Minibinder design against ribosomal protein L22

A tyrosine in a loop just past a helix marked this site on 50S ribosomal protein L22, from a Chloroflexota bacterium. The binder was an 86-residue minibinder. All structures and outcomes here reflect a computer model's reading of the interface, and none was measured at the bench.

Target: MKAISKNIGISSKKLKPYIDLVRDKNINEALVLLKYQKSPAAFEIHKTIESAIANAKDLLIPGLENLKINEIYANQGTTLKRWRAAARGRPGTFNHPTSHIVVKLSE

Starting binder: MDREIKDAKRLKKELENASPDEFSDIIINVLVLGFRFLYNNNDDPEYRRLLLKLMRKVLSRKPHSPLQAEMKKDLRKVYRKIKAAQ

In silico complex, binder last:
């Protein structure tokens, strides 16, 4: 059971502490740990986990409560503005890092 | 198992002297113990009894904020699941 959140406007570096917080945990523990974080990064990871659970439910997987986070990571996404930054020499106002969050659940 | 019993006893002691701010951390830590009991194949009846008693003590204390009320609502759900699991 898998979910991907694409083009999240948060760098993989900012996502990593929350990814590490929930790796290998039961989904219910993970969701509670993230729910009470006041961080956009935690919110996006929470949403991705909820999507993976919904996908497992659609596949009629029994024992959804017992699922755990088997694999979770963030890949760096595309930065649409790198050519403008290089051509203009101006710092960073058009460089918005994005990430893809991948969650895989198992029993 | 001794580690989980030690954690529960420590949290019970911390609850006795908890400030309003410290109560939030106690609720979260007890909630984590509840999830681990439900989903990590724990079936020790002595620990179950200790954990349920601790949960009742946390639930009996009034929340000091809307956030704590929400945390207690989540804890009440887990408490009910542990009681129903026989």
């Amino acid at each position: 059971m898998k979910a991907i959140s694409k083009n999240i406007g948060i760098s993989s570096k900012k996502l990593k502490p929350y990814i590490d917080l929930v790796r290998d945990k039961n989904i219910n523990e993970a969701l509670v740990l993230l729910k009470y974080q006041k961080s956009p990064a935690a919110f996006e990871i929470h949403k991705t986990i909820e999507s993976a659970i919904a996908n497992a439910k659609d596949l009629l997987i029994p024992g959804l409560e017992n699922l755990k986070i088997n694999e979770i990571y963030a890949n760096q996404g595309t930065t649409l503005k790198r050519w403008r930054a290089a051509a203009r020499g101006r710092p960073g106002t058009f460089n918005h890092p994005t990430s893809h969050i991948v969650v895989k659940l198992s029993e | 198992m001794d580690r989980e019993i030690k954690d529960a006893k420590r949290l019970k002691k911390e609850l006795e002297n908890a400030s309003p701010d410290e109560f939030s951390d106690i609720i979260i830590n007890v909630l984590v113990l509840g999830f681990r009991f439900l989903y990590n194949n724990n079936d020790d009846p002595e620990y179950r009894r200790l954990l349920l008693k601790l949960m009742r003590k946390v639930l009996s204390r009034k929340p000091h904020s809307p956030l704590q009320a929400e945390m207690k609502k989540d804890l009440r759900k887990v408490y009910r699941k542990i009681k129903a699991a026989q």

Binder helix 2 lay along the target helix bearing N28, E29 and V32, while helix 4 met target K35 and the tyrosine, Y36. Each trial mutated the best design so far, called the parent. Residues belong to the binder unless marked as the target's.

Trial 1. Y79M replaced a helix 4 tyrosine that had no lasting contact with the target. Next to the parent, the variant was predicted to bind about equally well, and it was not kept. The methionine also stayed clear of the target, which probably explains the indifference.

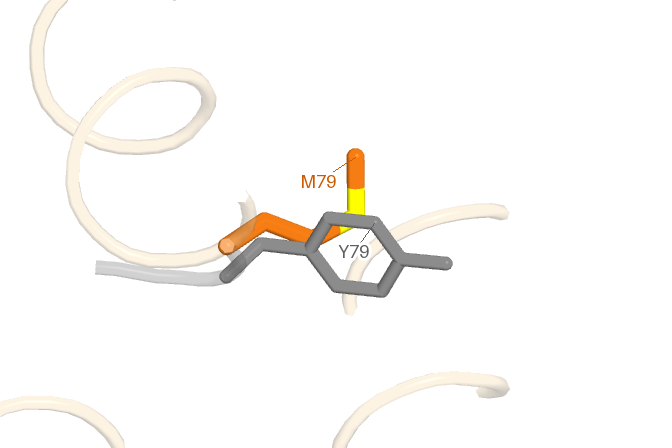
Y79M, with no target residue near enough to draw; close-ups show old side chains in gray, new ones in orange and target residues in blue. Only one of the repeated predictions is pictured each time, with dashes for its possible hydrogen bonds; the text goes by what most predictions agree on, which may be fewer bonds.

Trial 2. F35Y+Y39F+L67A+E70L altered both contact helices. F35 had rested on target N28, E29 and V32, and Y39 on target N26, N28 and E65. L67 and E70 had touched target Y36, with E70 also hydrogen-bonding to its backbone and forming a salt bridge to target K35. Following these mutations, the binder was expected to bind far less tightly. The model could not place it reliably. Losing E70's polar bonds may have mattered, but no mutation could be singled out.

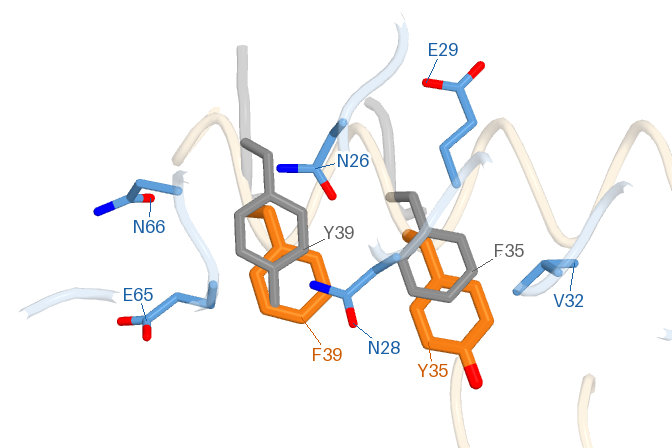
Y39F and F35Y with target N26, N28, E29, V32, E65 and N66.

Trial 3. M71Y changed a helix 4 methionine that lay against target Y36. For this binder, the mutation was predicted to hinder binding severely, and no dependable binding arrangement emerged. A flexible methionine can mold itself to an aromatic ring, whereas the rigid, bulkier tyrosine probably could not fit the same space.

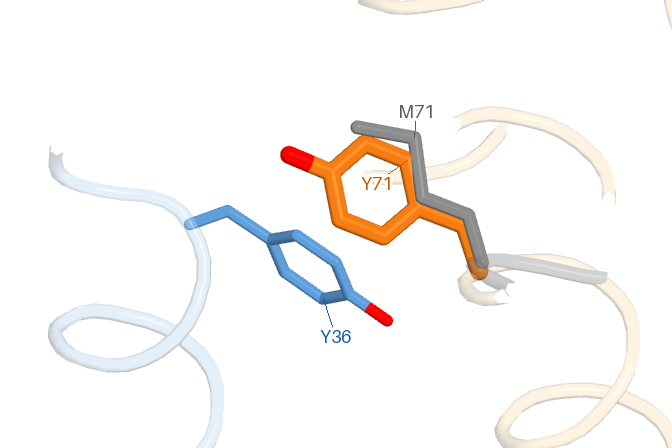
M71Y, overlaid on the parent's pose, with target Y36.

Trial 4. V32A+L67Q replaced a helix 2 valine that grazed target E29 and L33, and the leucine beside target Y36. The variant's modelled binding was about level with the parent's, so the parent stayed. A32 still brushed target E29, and Q67 still leaned on target Y36. Glutamine's methylene groups may have supplied enough of the surface that leucine had offered.

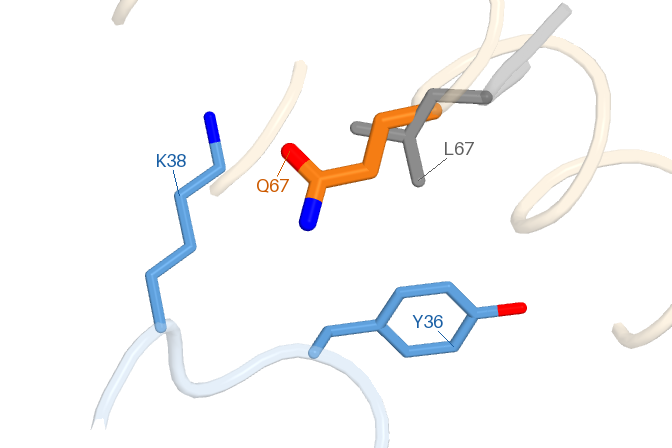
L67Q with target Y36 and K38.

Trial 5. I28L+L31K+V32I+E70L changed three helix 2 residues and the glutamate bonded to target K35 and Y36. I28 had touched target Y36, L31 had covered target V32, and the binder's V32 had skimmed target E29 and L33. With these mutations, predicted binding was much weaker, and the binder's position became uncertain. A lysine against a nonpolar valine and the loss of a salt bridge were both plausible costs, though neither was tested alone.

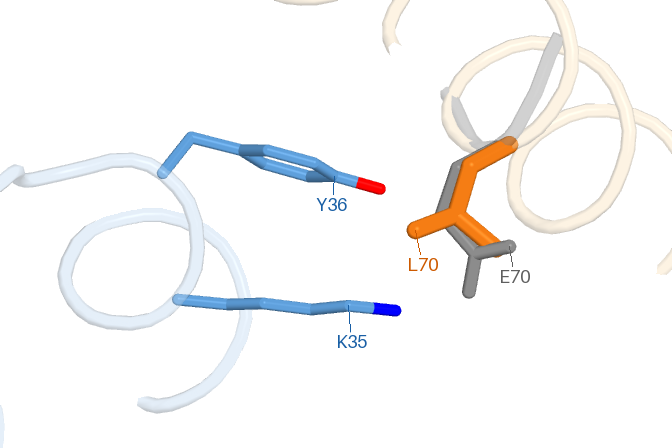
E70L, overlaid on the parent's pose, with target K35 and Y36.

Trial 6. Y39E put an acid in place of the helix 2 ring that met target N26, N28 and E65. The mutation was computed to hinder binding greatly, leaving no trustworthy model of the complex. Glutamate lacks tyrosine's broad face, and its charge may have been repelled by target E65.

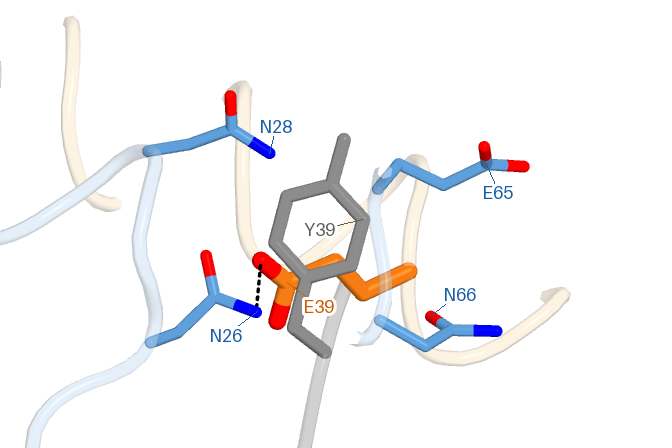
Y39E with target N26, N28, E65 and N66.

Trial 7. E70R reversed the charge of the residue that paired with target K35 and hydrogen-bonded to the backbone of target Y36. Next to the parent, the variant was predicted to bind far worse. It found no reliable placement, probably because an attraction to the target lysine had become a repulsion.

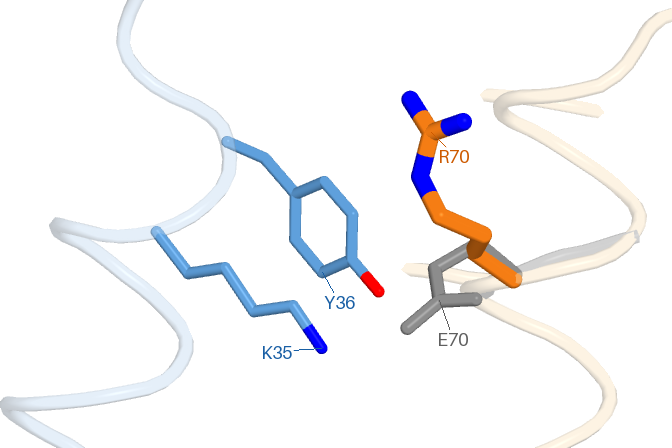
E70R, overlaid on the parent's pose, with target K35 and Y36.

Trial 8. L31K+V32Y+Y39A+D74E spanned the site. L31 had covered target V32, the binder's V32 had grazed target E29 and L33, and Y39 had met target N26, N28 and E65. D74, on helix 4, had made a salt bridge to target K35 and a hydrogen bond to target Y36. Following these mutations, the binder was expected to hold much less tightly, and the model could not settle on a complex. Removing the Y39 ring fitted the result of trial 6, but the new lysine, the bulk at 32 or the longer acid could also have contributed.

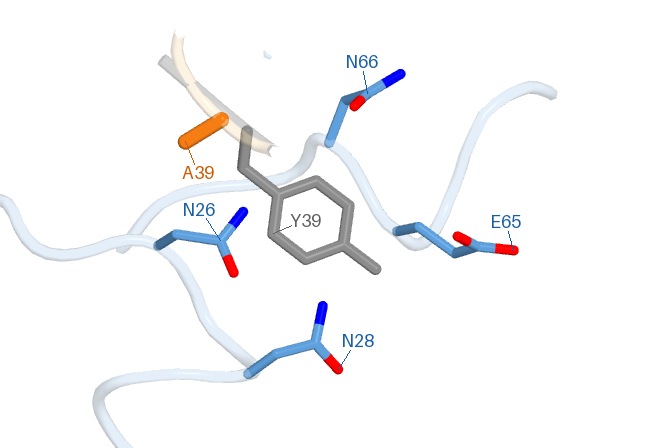
Y39A, overlaid on the parent's pose, with target N26, N28, E65 and N66.

Trial 9. V32A+F35Y+N40E+M55F changed the valine at the edge of target E29 and L33, and the ring on target N28, E29 and V32. N40 in helix 2 and M55 in helix 3 had no regular target contact. Together the mutations were predicted to help binding, and the variant became the parent. A32 now sat firmly against target E29 and L33, I28 reached target L33, and Y35 kept the old ring's partners. F55 stayed off the target. Less favorably, E40 lay near the like-charged target E29, and E70 lost its salt bridge and backbone hydrogen bond. The small alanine may have let the helices approach more closely, but V32A had brought no gain alongside L67Q, so the credit belonged to the set.

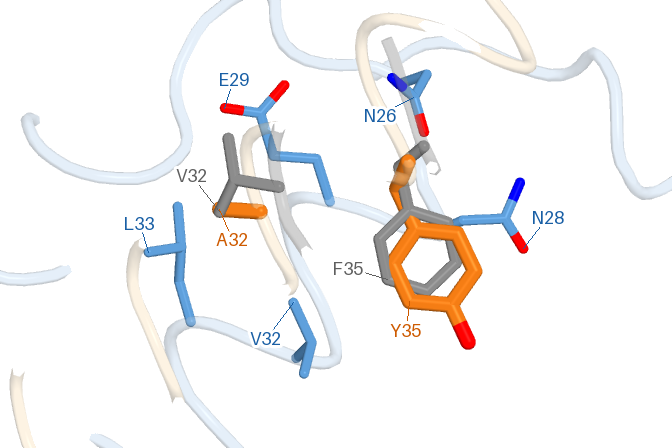
F35Y and V32A with target N26, N28, E29, V32 and L33.

Trial 10. L31M+V58L replaced the leucine on target V32 and a helix 3 valine away from the interface. Next to the parent, the variant was modelled as binding better, and both mutations were carried forward. M31 still covered target V32, and L58 made no lasting target contact. Methionine may have fitted the valine more closely, or L58 may have firmed up the fold; the contacts did not say which.

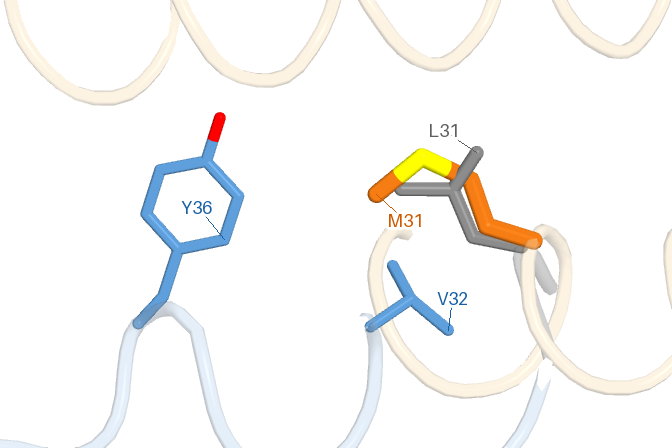
L31M with target V32 and Y36.

Trial 11. R36Q+M71W changed the helix 2 arginine that lay along target E29 and formed a salt bridge with it, plus the methionine on target Y36. Following this pair, predicted binding fell sharply, and the binder could not be positioned with confidence. Glutamine could not supply the positive charge, and tryptophan probably crowded target Y36, as tyrosine seemed to in trial 3.

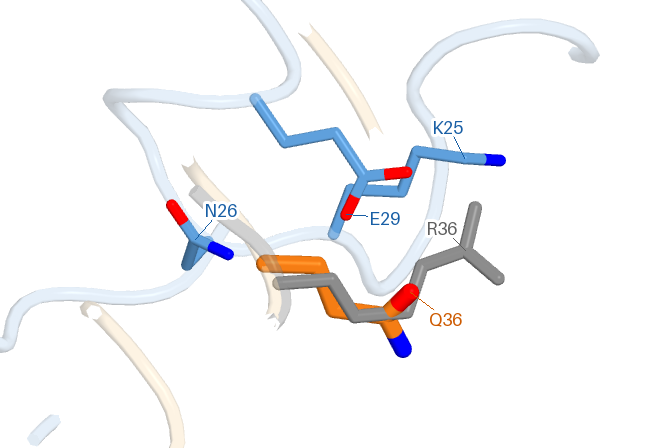
R36Q, overlaid on the parent's pose, with target K25, N26 and E29.

Trial 12. E70I+M71L altered neighbors on helix 4. E70 by now only brushed target Y36, while M71 still rested against it. For this binder, the pair was predicted to hinder binding badly, with no dependable complex. Branched leucine may have fitted the ring less well than methionine, or position 70 may still have needed its acid.

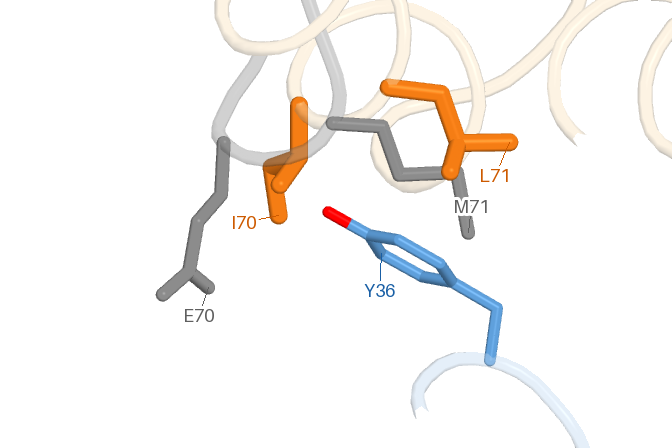
M71L and E70I with target Y36.

Trial 13. N42P changed a loop residue just after helix 2 that had no sustained target contact. Next to the parent, the variant was predicted to bind better, and it became the new parent. P42 also stayed off the target, but nearby contacts shifted. Y39 left target N28 and E65 to lie against target N26 and N66, E40 lost a hydrogen bond it had been making to target N26, and R36 came near the like-charged target K25. Proline restricts the backbone and may have steadied the loop, although the contacts alone did not explain the gain.

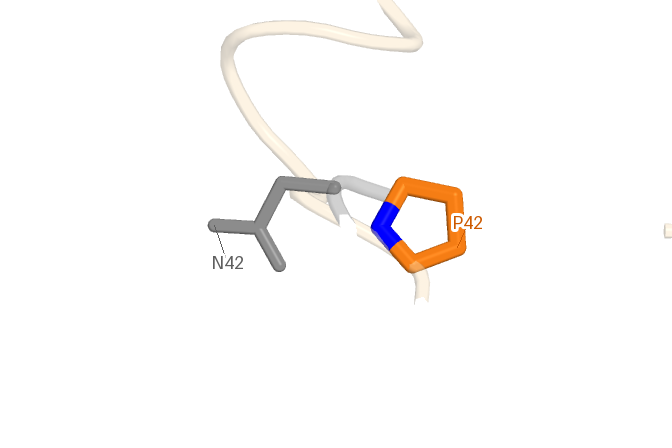
N42P, with no target residue near enough to draw.

Trial 14. I28W+R36V replaced the isoleucine against target L33 and Y36, and the arginine paired with target E29. With these mutations, the binder was expected to bind much less tightly, and its placement was unresolved. Tryptophan may have been too large for the space, and valine could not form the salt bridge.

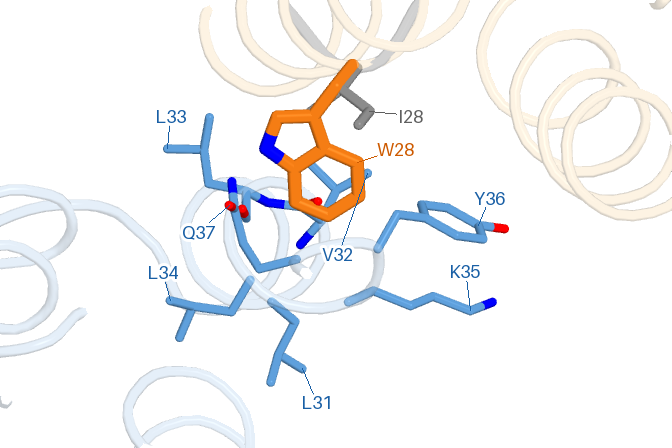
I28W, overlaid on the parent's pose, with target L31, V32, L33, L34, K35, Y36 and Q37.

Trial 15. I28V+R36I shortened the side chain on target L33 and Y36 and put a nonpolar residue opposite target E29. The pair was computed to hinder binding heavily, again without a reliable complex. Crowding at 28 was unlikely here, which cast suspicion on the lost arginine, though valine might also have left a gap.

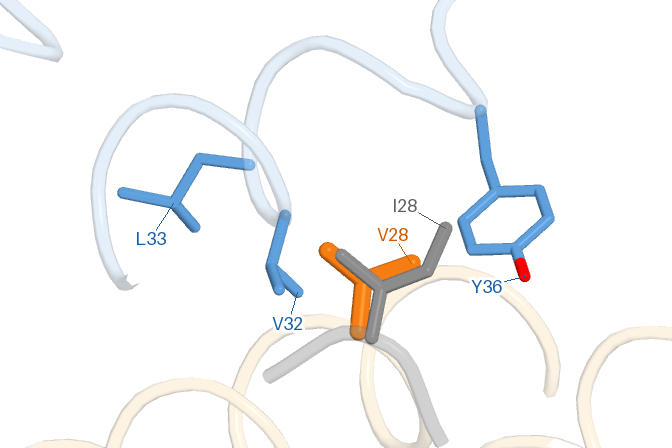
I28V with target V32, L33 and Y36.

Trial 16. M31I+R36V changed the methionine on target V32 and the arginine bridging to target E29. Next to the parent, the variant was predicted to bind far worse. I31 kept the contact with target V32, but V36 only skimmed target N26 and E29. The missing salt bridge was the likelier cause, although R36 was never mutated alone.

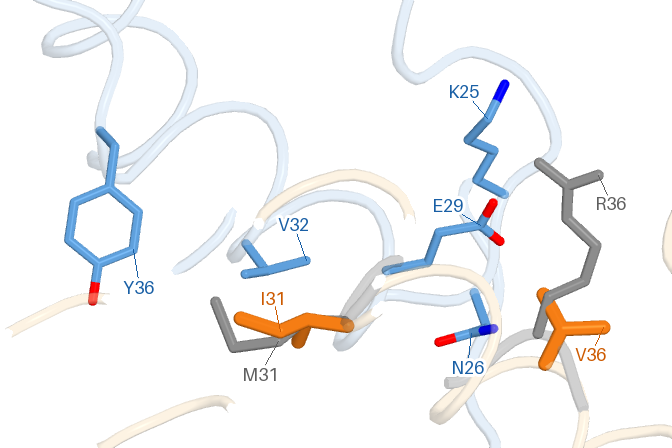
R36V and M31I with target K25, N26, E29, V32 and Y36.

The best design came from trial 13 and carried L31M+V32A+F35Y+N40E+N42P+M55F+V58L. Its interface was modelled with confidence, and its predicted binding was far better than the starting binder's.

Final binder: MDREIKDAKRLKKELENASPDEFSDIIINVMALGYRFLYENPDDPEYRRLLLKLFRKLLSRKPHSPLQAEMKKDLRKVYRKIKAAQ

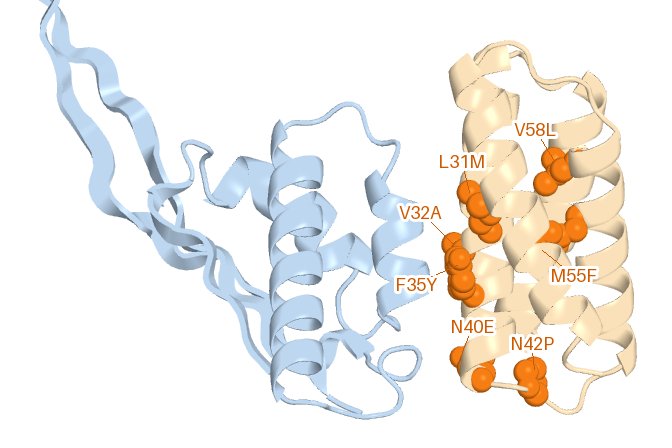
The final complex, with the target pale blue, the binder pale orange and side chains that differ from the start as orange spheres.

Overall, the predictions favored surrounding target Y36 with medium-sized nonpolar side chains: isoleucine at 28, methionine at 71 and leucine at 67, where glutamine also appeared tolerable. Along the target helix, the best design had methionine at 31 over target V32, alanine at 32 against target E29 and L33, and tyrosine at 35 across target N28, E29 and V32, though these were only tested in combinations. Tyrosine at 39 covered target N26 and N66, and proline at 42 helped from outside the interface.

The favored charges complemented the target's, with R36 facing target E29 and D74 bonding to target K35 and Y36. The predictions argued most directly against tyrosine at 71, glutamate at 39 and arginine at 70. Less directly, they disfavored other replacements for M71, lysine at 31, nonpolar residues at 70 and any loss of R36.